# Minibinder mutations against a response regulatory domain protein

## The target and its site

The target was a response regulatory domain-containing protein from an unclassified member of candidate division NC10. Its site was a largely helical surface combining nonpolar and charged side chains.

Target sequence: MTTDQRLPFKDCPSCGEGVYTYTVQKEGTTETRCSACGFPLSVDAGPPLQALDCIMIADDDRFFLSLLSDLLTERGLATNVIACESGTKFLSLAAERFHQGLPLKLAILDIIMQPLDGIDTAVALRALEKGLQVAHPTPVLFLSAARSDDTLRLLIGRCQPALYLNKGSHATPDQLGPRLEKVIGYLLEQGRS

Starting 63-residue minibinder: RYASAIERRFFRRIRDALYDQEDLDAALAELAEEWIEAGGDLDDAVAALVELIRRYRRRARRR

Predicted complex (target, then binder):
């Protein structure tokens, strides 16, 4: 029997809104997921996130960039935030960090940016990681005001480890902070594989 | 110097990628490795990677 029909609405931290859900069987466990983006909604018991040494952000909206930087610091998610107004600046700074042997623990990339969008920024990031022999691909969190759809999920899937978070819905600091904690937490668990 | 020689190799590689239709991801990784192993400027390597991506996107739109 399929377990997808008429499952209750749940708030999805990634999408920022109530969503329909579906279930999957995974190693004898039933897991509930967001029908729009696939984010697992039944995961709870992880330990609190510890502050990451360095998070790099790229977003060409200066107000949001400042808000996100402050939020990450205030909630204890990052010790150091490197904020970039473009994908190209992000790539230059990331390349320099990798060249110096400094890790990048998380990249947060706005998808809609000029002149280089977030997807292409991540594609170039993966190439730099290989060229500079970075041991583990940097986890990437993509931000978008647009709702997740099949095309966006495919593009993000090419950049694994990577996840999506909607910044256009339920994105006040009080709403965004807990959502960031949950999505970043899951992303980092996936990147440990 | 190194940058000039690396630039000529990148231009040759970009042309070949456009005509051979090789996987973009593999081409990007190889160019980044070659540029960095040759001791090239990291900012120039970034610019070259971005240019290759943009050329690929222009070809894809025409399809």
């Amino acid at each position: 029997m399929t377990t997808d029909q008429r499952l209750p609405f749940k708030d999805c931290p990634s999408c920022g809104e109530g969503v329909y859900t579906y279930t999957v069987q995974k190693e004898g466990t039933t897991e509930t997921r967001c029908s729009a983006c696939g984010f697992p909604l039944s995961v709870d018991a992880g330990p609190p996130l510890q502050a990451l040494d360095c998070i790099m952000i790229a977003d060409d909206d200066r107000f949001f960039l400042s808000l996100l930087s402050d939020l990450l610091t205030e909630r204890g998610l990052a010790t150091n935030v490197i904020a970039c107004e473009s994908g190209t600046k992000f790539l230059s700074l990331a390349a320099e960090r990798f060249h110096q042997g400094l890790p990048l623990k998380l990249a947060i990339l706005d998808i809609i940016m000029q002149p280089l969008d977030g997807i292409d920024t991540a594609v170039a990031l993966r190439a730099l990681e290989k060229g500079l022999q970075v041991a583990h691909p940097t986890p990437v969190l993509f931000l978008s005001a647009a709702r997740s759809d099949d095309t966006l999920r495919l593009l993000i899937g090419r950049c694994q480890p990577a996840l999506y978070l909607n910044k256009g819905s339920h994105a006040t600091p009080d709403q965004l902070g807990p959502r960031l904690e949950k999505v970043i937490g899951y992303l980092l668990e996936q990147g440990r594989s | 110097r190194y940058a000039s020689a690396i630039e000529r190799r990148f231009f040759r590689r970009i042309r070949d990628a456009l005509y051979d239709q090789e996987d973009l991801d593999a081409a990007l990784a190889e160019l980044a490795e070659e540029w960095i192993e040759a001791g090239g400027d990291l900012d120039d390597a970034v610019a070259a990677l971005v240019e290759l991506i943009r050329r690929y996107r222009r070809r894809a739109r025409r399809r």

All structures and binding outcomes here were computed, and none was tested experimentally.

The starting binder engaged the site through helices 2 and 3, with salt bridges from its D25 and R57 to target R158 and D120, respectively. Each step introduced two mutations into the parent sequence, the best design up to that point. Residues numbered above 63 belong to the target.

## The contact face of helix 3

In step 1, the predicted consequence of D43->N and V50->L for complex formation was a large loss. D43 had grazed target S92 and V50 had rested against L116, but the variant could not be placed reliably. Leucine branches farther from the backbone than valine and may have fitted poorly, although neither mutation was isolated.

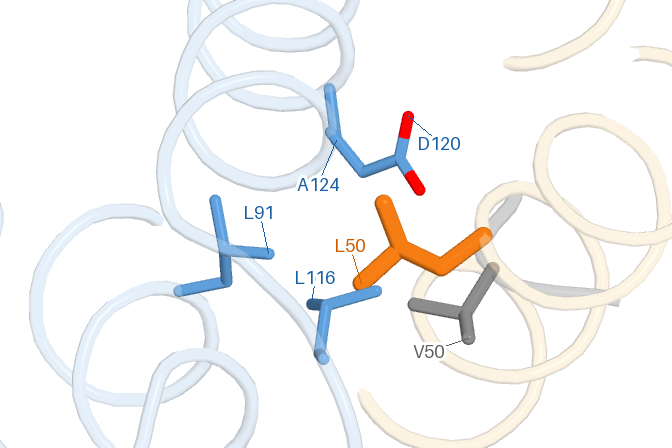
V50->L beside target L91, L116, D120 and A124, with the old side chain gray, the new one orange and target residues blue. In every panel, a dashed line is a polar contact in that particular model; the text goes by what most predictions agree on, which may be fewer bonds.

With V46->F and R54->M in step 2, the modelled binder held the target far less firmly. V46 had nestled against target L91 and L128, whereas R54 only brushed P115. No dependable complex emerged, plausibly because the aromatic ring overfilled the space at position 46.

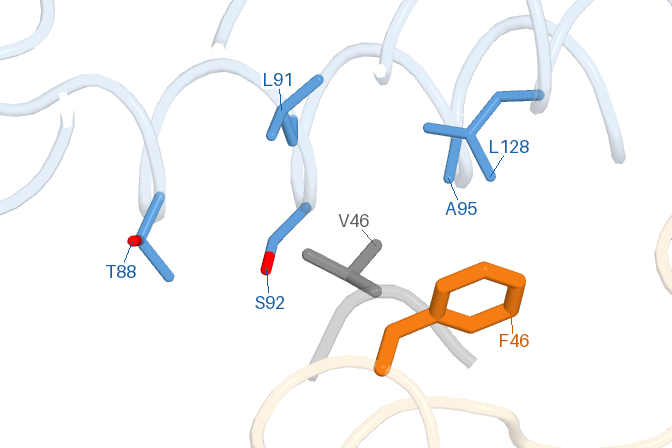
V46->F laid onto the parent pose, near target L91, A95 and L128.

Swapping in E33->Y and L49->K in step 3 gave a much weaker predicted binder, with no settled orientation. E33 had lain at the edge, near target K130 and G131, while L49 contacted A127 and L128. Burying a lysine charge against that nonpolar pair was the likelier problem.

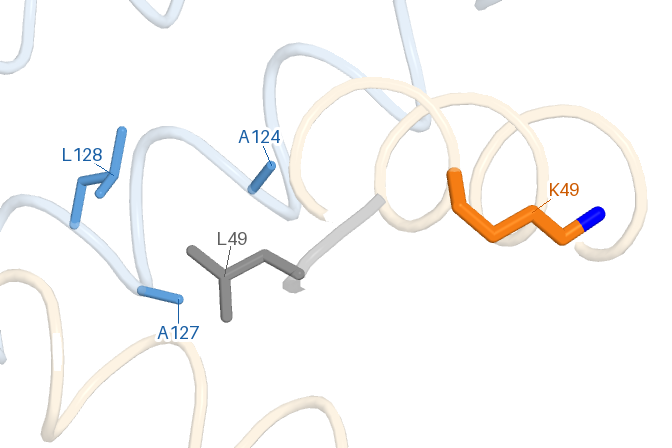
L49->K superimposed on the parent pose, with target A124, A127 and L128.

In step 4, V50->N and R57->I sharply weakened predicted binding and left the placement uncertain. A polar amide replaced the valine facing target L116, and isoleucine could not maintain the salt bridge to D120. Either change could have been responsible.

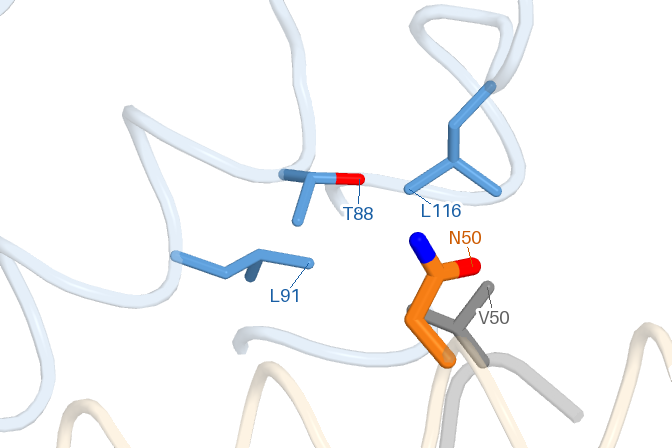
V50->N laid onto the parent pose, beside target T88, L91 and L116.

## The rim and the salt bridges

The step 5 variant, E33->D with R54->Q, showed essentially no change in predicted affinity and was not retained. D33 still skimmed target G131 but no longer K130, Q54 lightly touched P115 and L116, and binder F11 gained contact with D149. Both mutated positions appeared peripheral enough to accept shorter polar side chains.

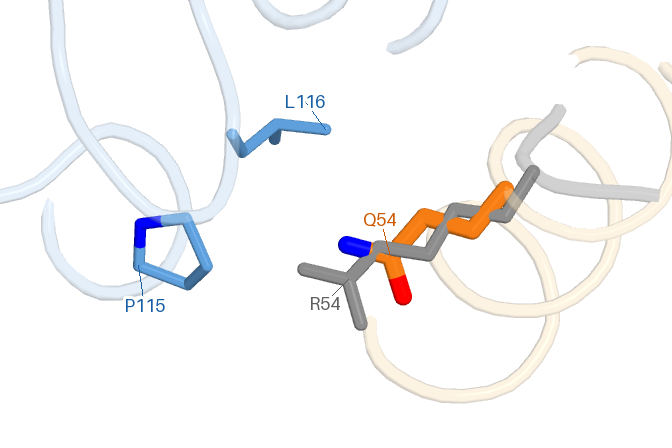
R54->Q next to target P115 and L116.

For L49->F and R57->L in step 6, the computed result was a large loss in complex formation, with no reliable arrangement. A rigid ring replaced the leucine against target A127 and L128, and the charge pairing with D120 was again removed. Crowding and the missing salt bridge were both plausible causes.

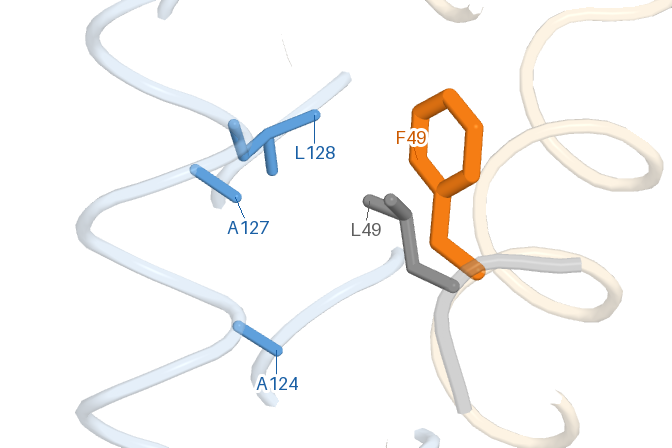
L49->F among target A124, A127 and L128.

With D25->E and L42->A in step 7, the binder was predicted to hold the target about as firmly, so the parent sequence stayed. E25 preserved the salt bridge to target R158. A42 gave up leucine's packing on H99 and merely grazed S92, A95 and E96. Elsewhere, binder F11 reached A146 and L49 lost A127. A large side chain at position 42 seemed dispensable.

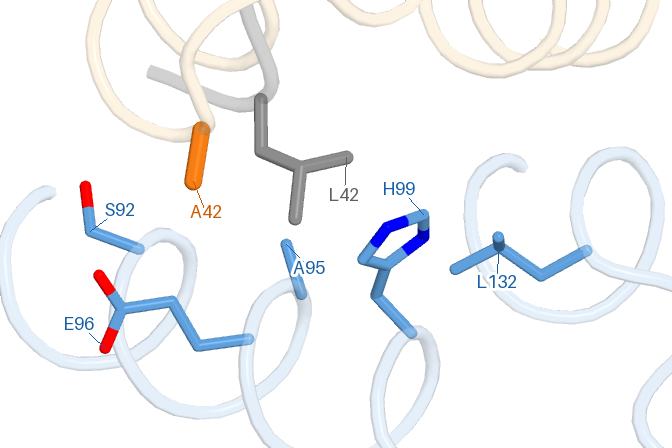
L42->A near target S92, A95, E96 and H99.

Introducing I36->V and R57->K in step 8 produced a weaker binder in the model. The smaller V36 kept target L132 but lost G131. K57 still paired with D120, packed against it and also bridged to D117. Reduced packing at position 36 may explain the decline, although lysine may also have been an imperfect substitute for arginine.

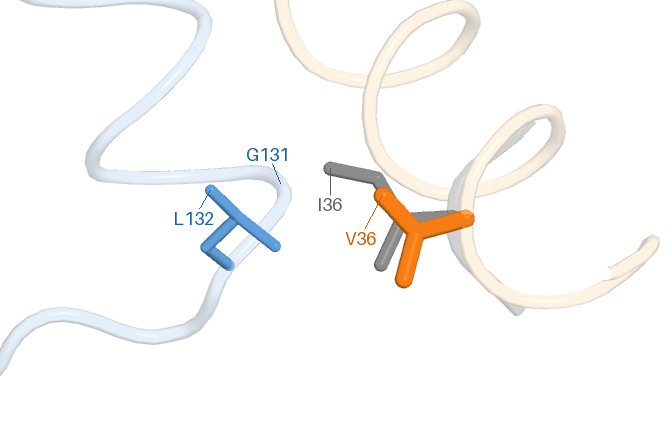
I36->V opposite target G131 and L132.

## Packing along target L91, A127 and L128

In step 9, E33->D and V46->F greatly weakened predicted binding, and no credible complex formed. Since D33, beside target G131, had been tolerated in step 5, suspicion fell on phenylalanine replacing the compact valine against L91 and L128.

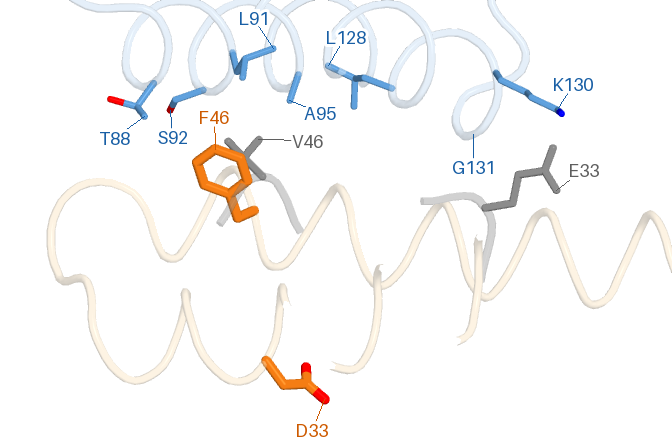
V46->F and E33->D with target L91, L128, K130 and G131.

The step 10 variant, A32->H with R54->Y, showed a large loss in computed affinity and could not be positioned with confidence. The methyl group of A32 had sat against target A127, probably leaving little room for histidine. R54, barely reaching P115, was the less likely source.

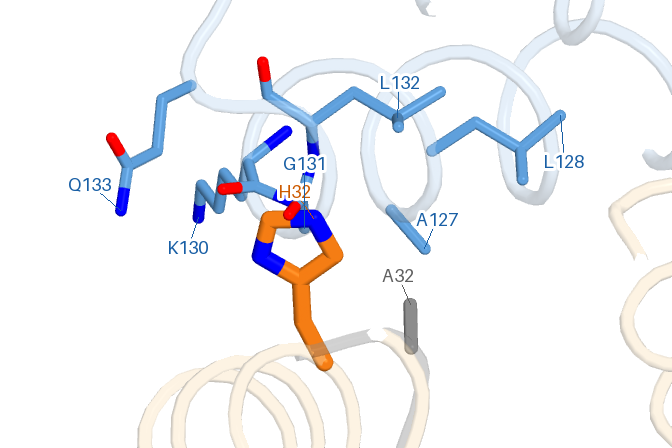
A32->H overlaid on the parent pose, near target A127, L128 and G131.

The expected consequence of E33->S and L42->F in step 11 was a loss in binding. S33 packed against target G131, and F42 extended its contacts from H99 to A95 and E96. However, the binder shifted: V46 gained T88 but lost L128, I36 lost G131, and L49 lost A127. The added bulk may have levered the central residues away.

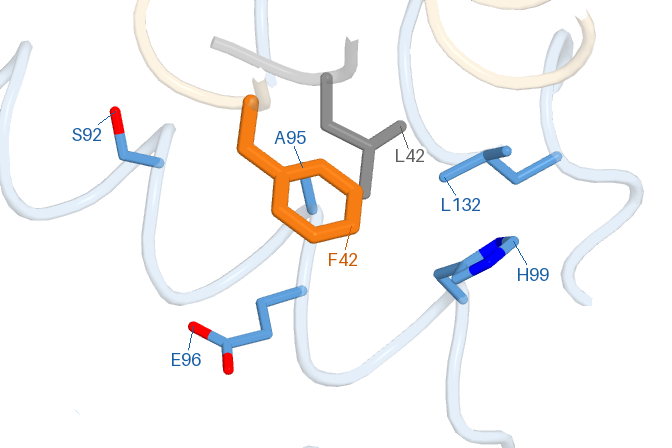
L42->F beside target A95, E96 and H99.

With V50->I and I53->V in step 12, the modelled hold on the target was far weaker and the binder's position unresolved. The pair added a carbon facing target L116 and removed one facing D120 and A124. Even these conservative changes were not tolerated together, and the earlier contacts did not reveal which mattered.

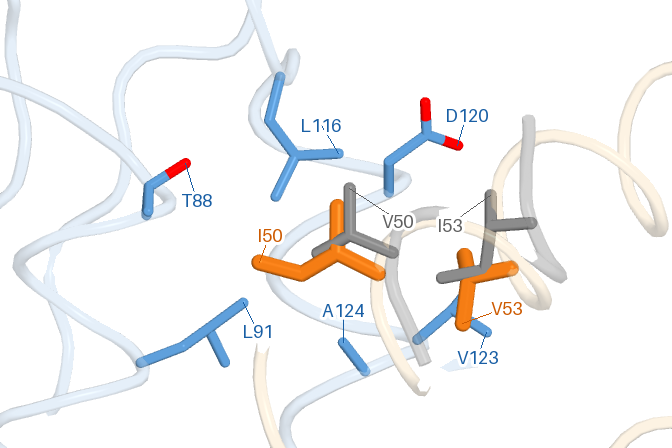
I53->V and V50->I with target L91, L116, D120 and A124.

Substituting L28->K and V46->L in step 13 yielded a much weaker predicted binder without a trustworthy pose. Lysine put a charge where leucine had met target V123, while L46 may have been too long for the space against L91 and L128.

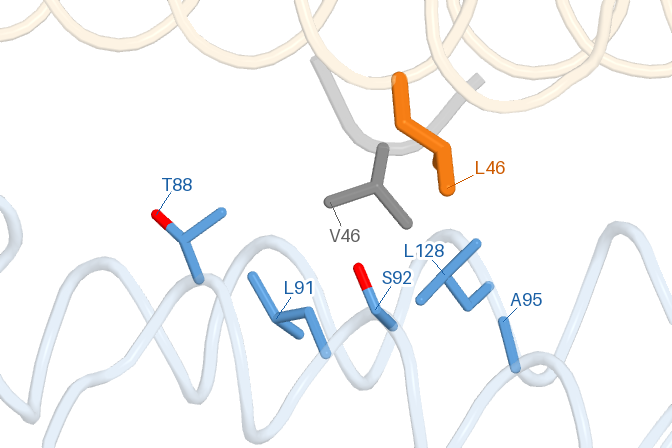
V46->L laid onto the parent pose, near target L91, A95 and L128.

## Helix 3 from target H99 to L116

In step 14, L42->P and A45->L greatly improved predicted binding, and this variant became the parent sequence. P42 retained the contact with target H99 and lay near the start of helix 3, where proline is readily accommodated. A45 had made no consistent contact, whereas L45 reached L128. Extra nonpolar burial was a reasonable explanation, though proline may also have contributed by stiffening the backbone.

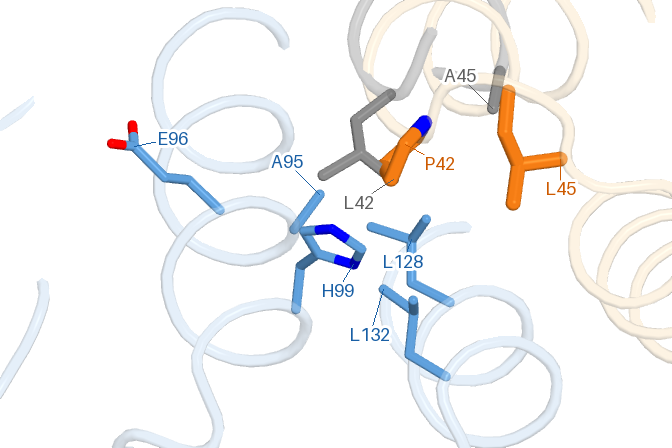
L42->P and A45->L with target A95, H99, L128 and L132.

The step 15 variant, E22->T with V46->L, suffered a large loss in predicted affinity and had no well-defined placement. E22, in a loop, had only brushed target R158. This repeated failure of a larger residue at position 46 suggested a tight fit against L91 and L128.

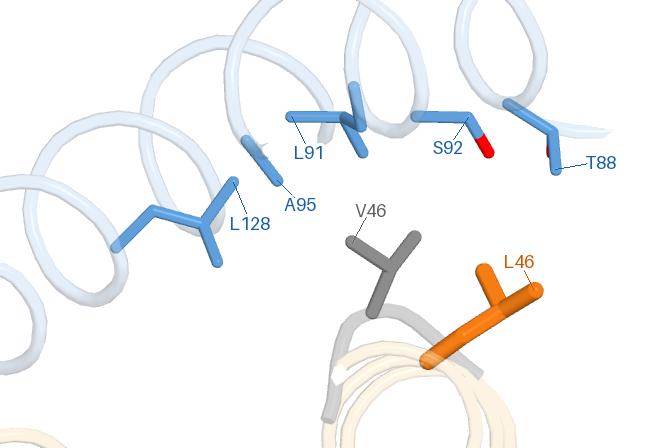
V46->L superimposed on the parent pose, beside target L91, S92 and L128.

For L49->E and I53->V in step 16, the computed effect on complex formation was a large loss, again without a reliable structure. Glutamate brought a charge to target A127 and L128, and valine shortened the side chain that had covered D120, V123 and A124. Both changes could have undermined the central packing.

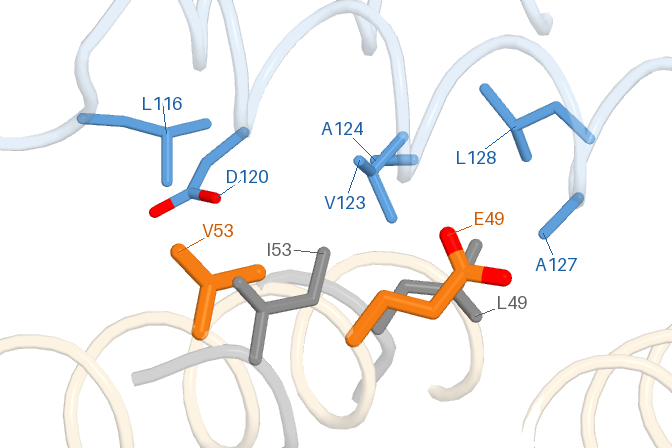
I53->V and L49->E laid onto the parent pose, with target D120, A124, A127 and L128.

With D43->Q and V50->I in step 17, the binder was predicted to hold the target more firmly, and both mutations were carried forward. Where D43 had grazed target S92, the longer Q43 packed against it and hydrogen-bonded to its side chain and backbone. I50 kept L116 and added T88 and L91, although binder A29 lost K130. Either mutation could have supplied the gain, but the tolerance of I50 here pointed to I53->V as the likely liability in step 12.

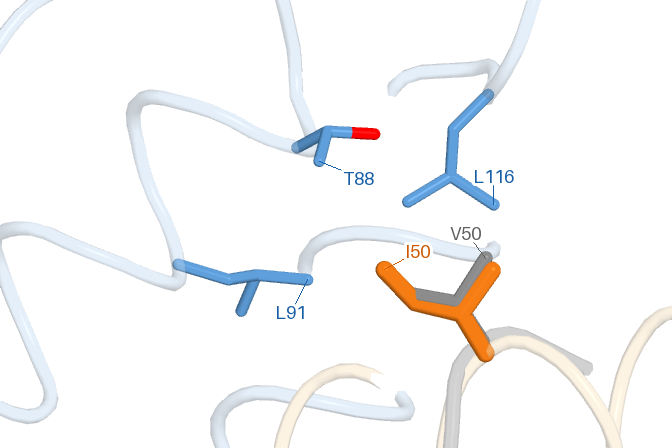
V50->I against target T88, L91 and L116.

Swapping in L49->I and R54->Y in step 18 left predicted binding about level with the parent sequence, which was kept. I49 added target A124 to A127 and L128, and Y54 moved from a light touch on P115 to packing on L116. The pose shifted, bringing binder E7 against I112 and A146, and F10 against I111. Meanwhile A32 lost A127, I36 lost L132 and I50 lost L116, so gains and losses apparently cancelled.

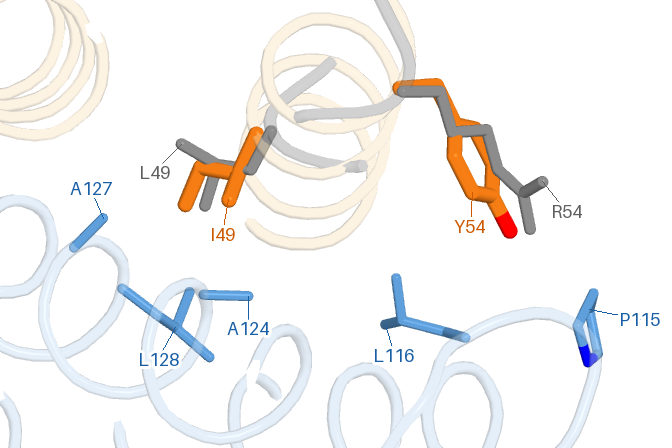
L49->I and R54->Y with target P115, L116, A124, A127 and L128.

## The interface as a whole

The best design came from step 17 and carried L42->P, D43->Q, A45->L and V50->I. Its interface was modelled with confidence, and its predicted binding far exceeded that of the starting design.

Final sequence: RYASAIERRFFRRIRDALYDQEDLDAALAELAEEWIEAGGDPQDLVAALIELIRRYRRRARRR

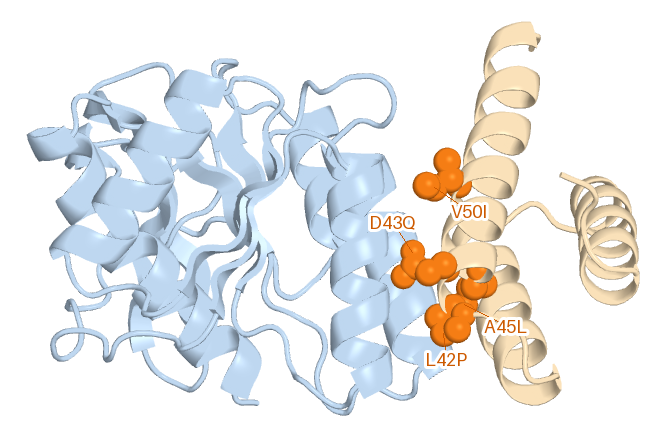
The whole final complex, with the target pale blue, the binder pale orange and side chains that differ from the start as orange spheres.

The predictions favored a closely fitted aliphatic face on helix 3: L45 against target L128, a compact V46 against L91 and L128, leucine or isoleucine at 49 against A127 and L128, I50 against T88, L91 and L116, and I53 against D120 and A124. At the start of that helix, they favored P42 beside H99 and a hydrogen-bonding Q43 at S92. On helix 2, they supported a small A32 against A127 and a full-length I36 against G131 and L132.

The preferred designs also kept an acid at binder position 25 for target R158 and arginine at 57 for D120, even though R57 lay near the like-charged R158. Positions 33 and 54 were more permissive. Because mutations came in pairs, individual effects remained inferences, but the predictions argued against enlarging 32 or 46, placing a ring at 42, shortening 36 or 53, putting a charge or ring at 49, and removing the positive charge at 57.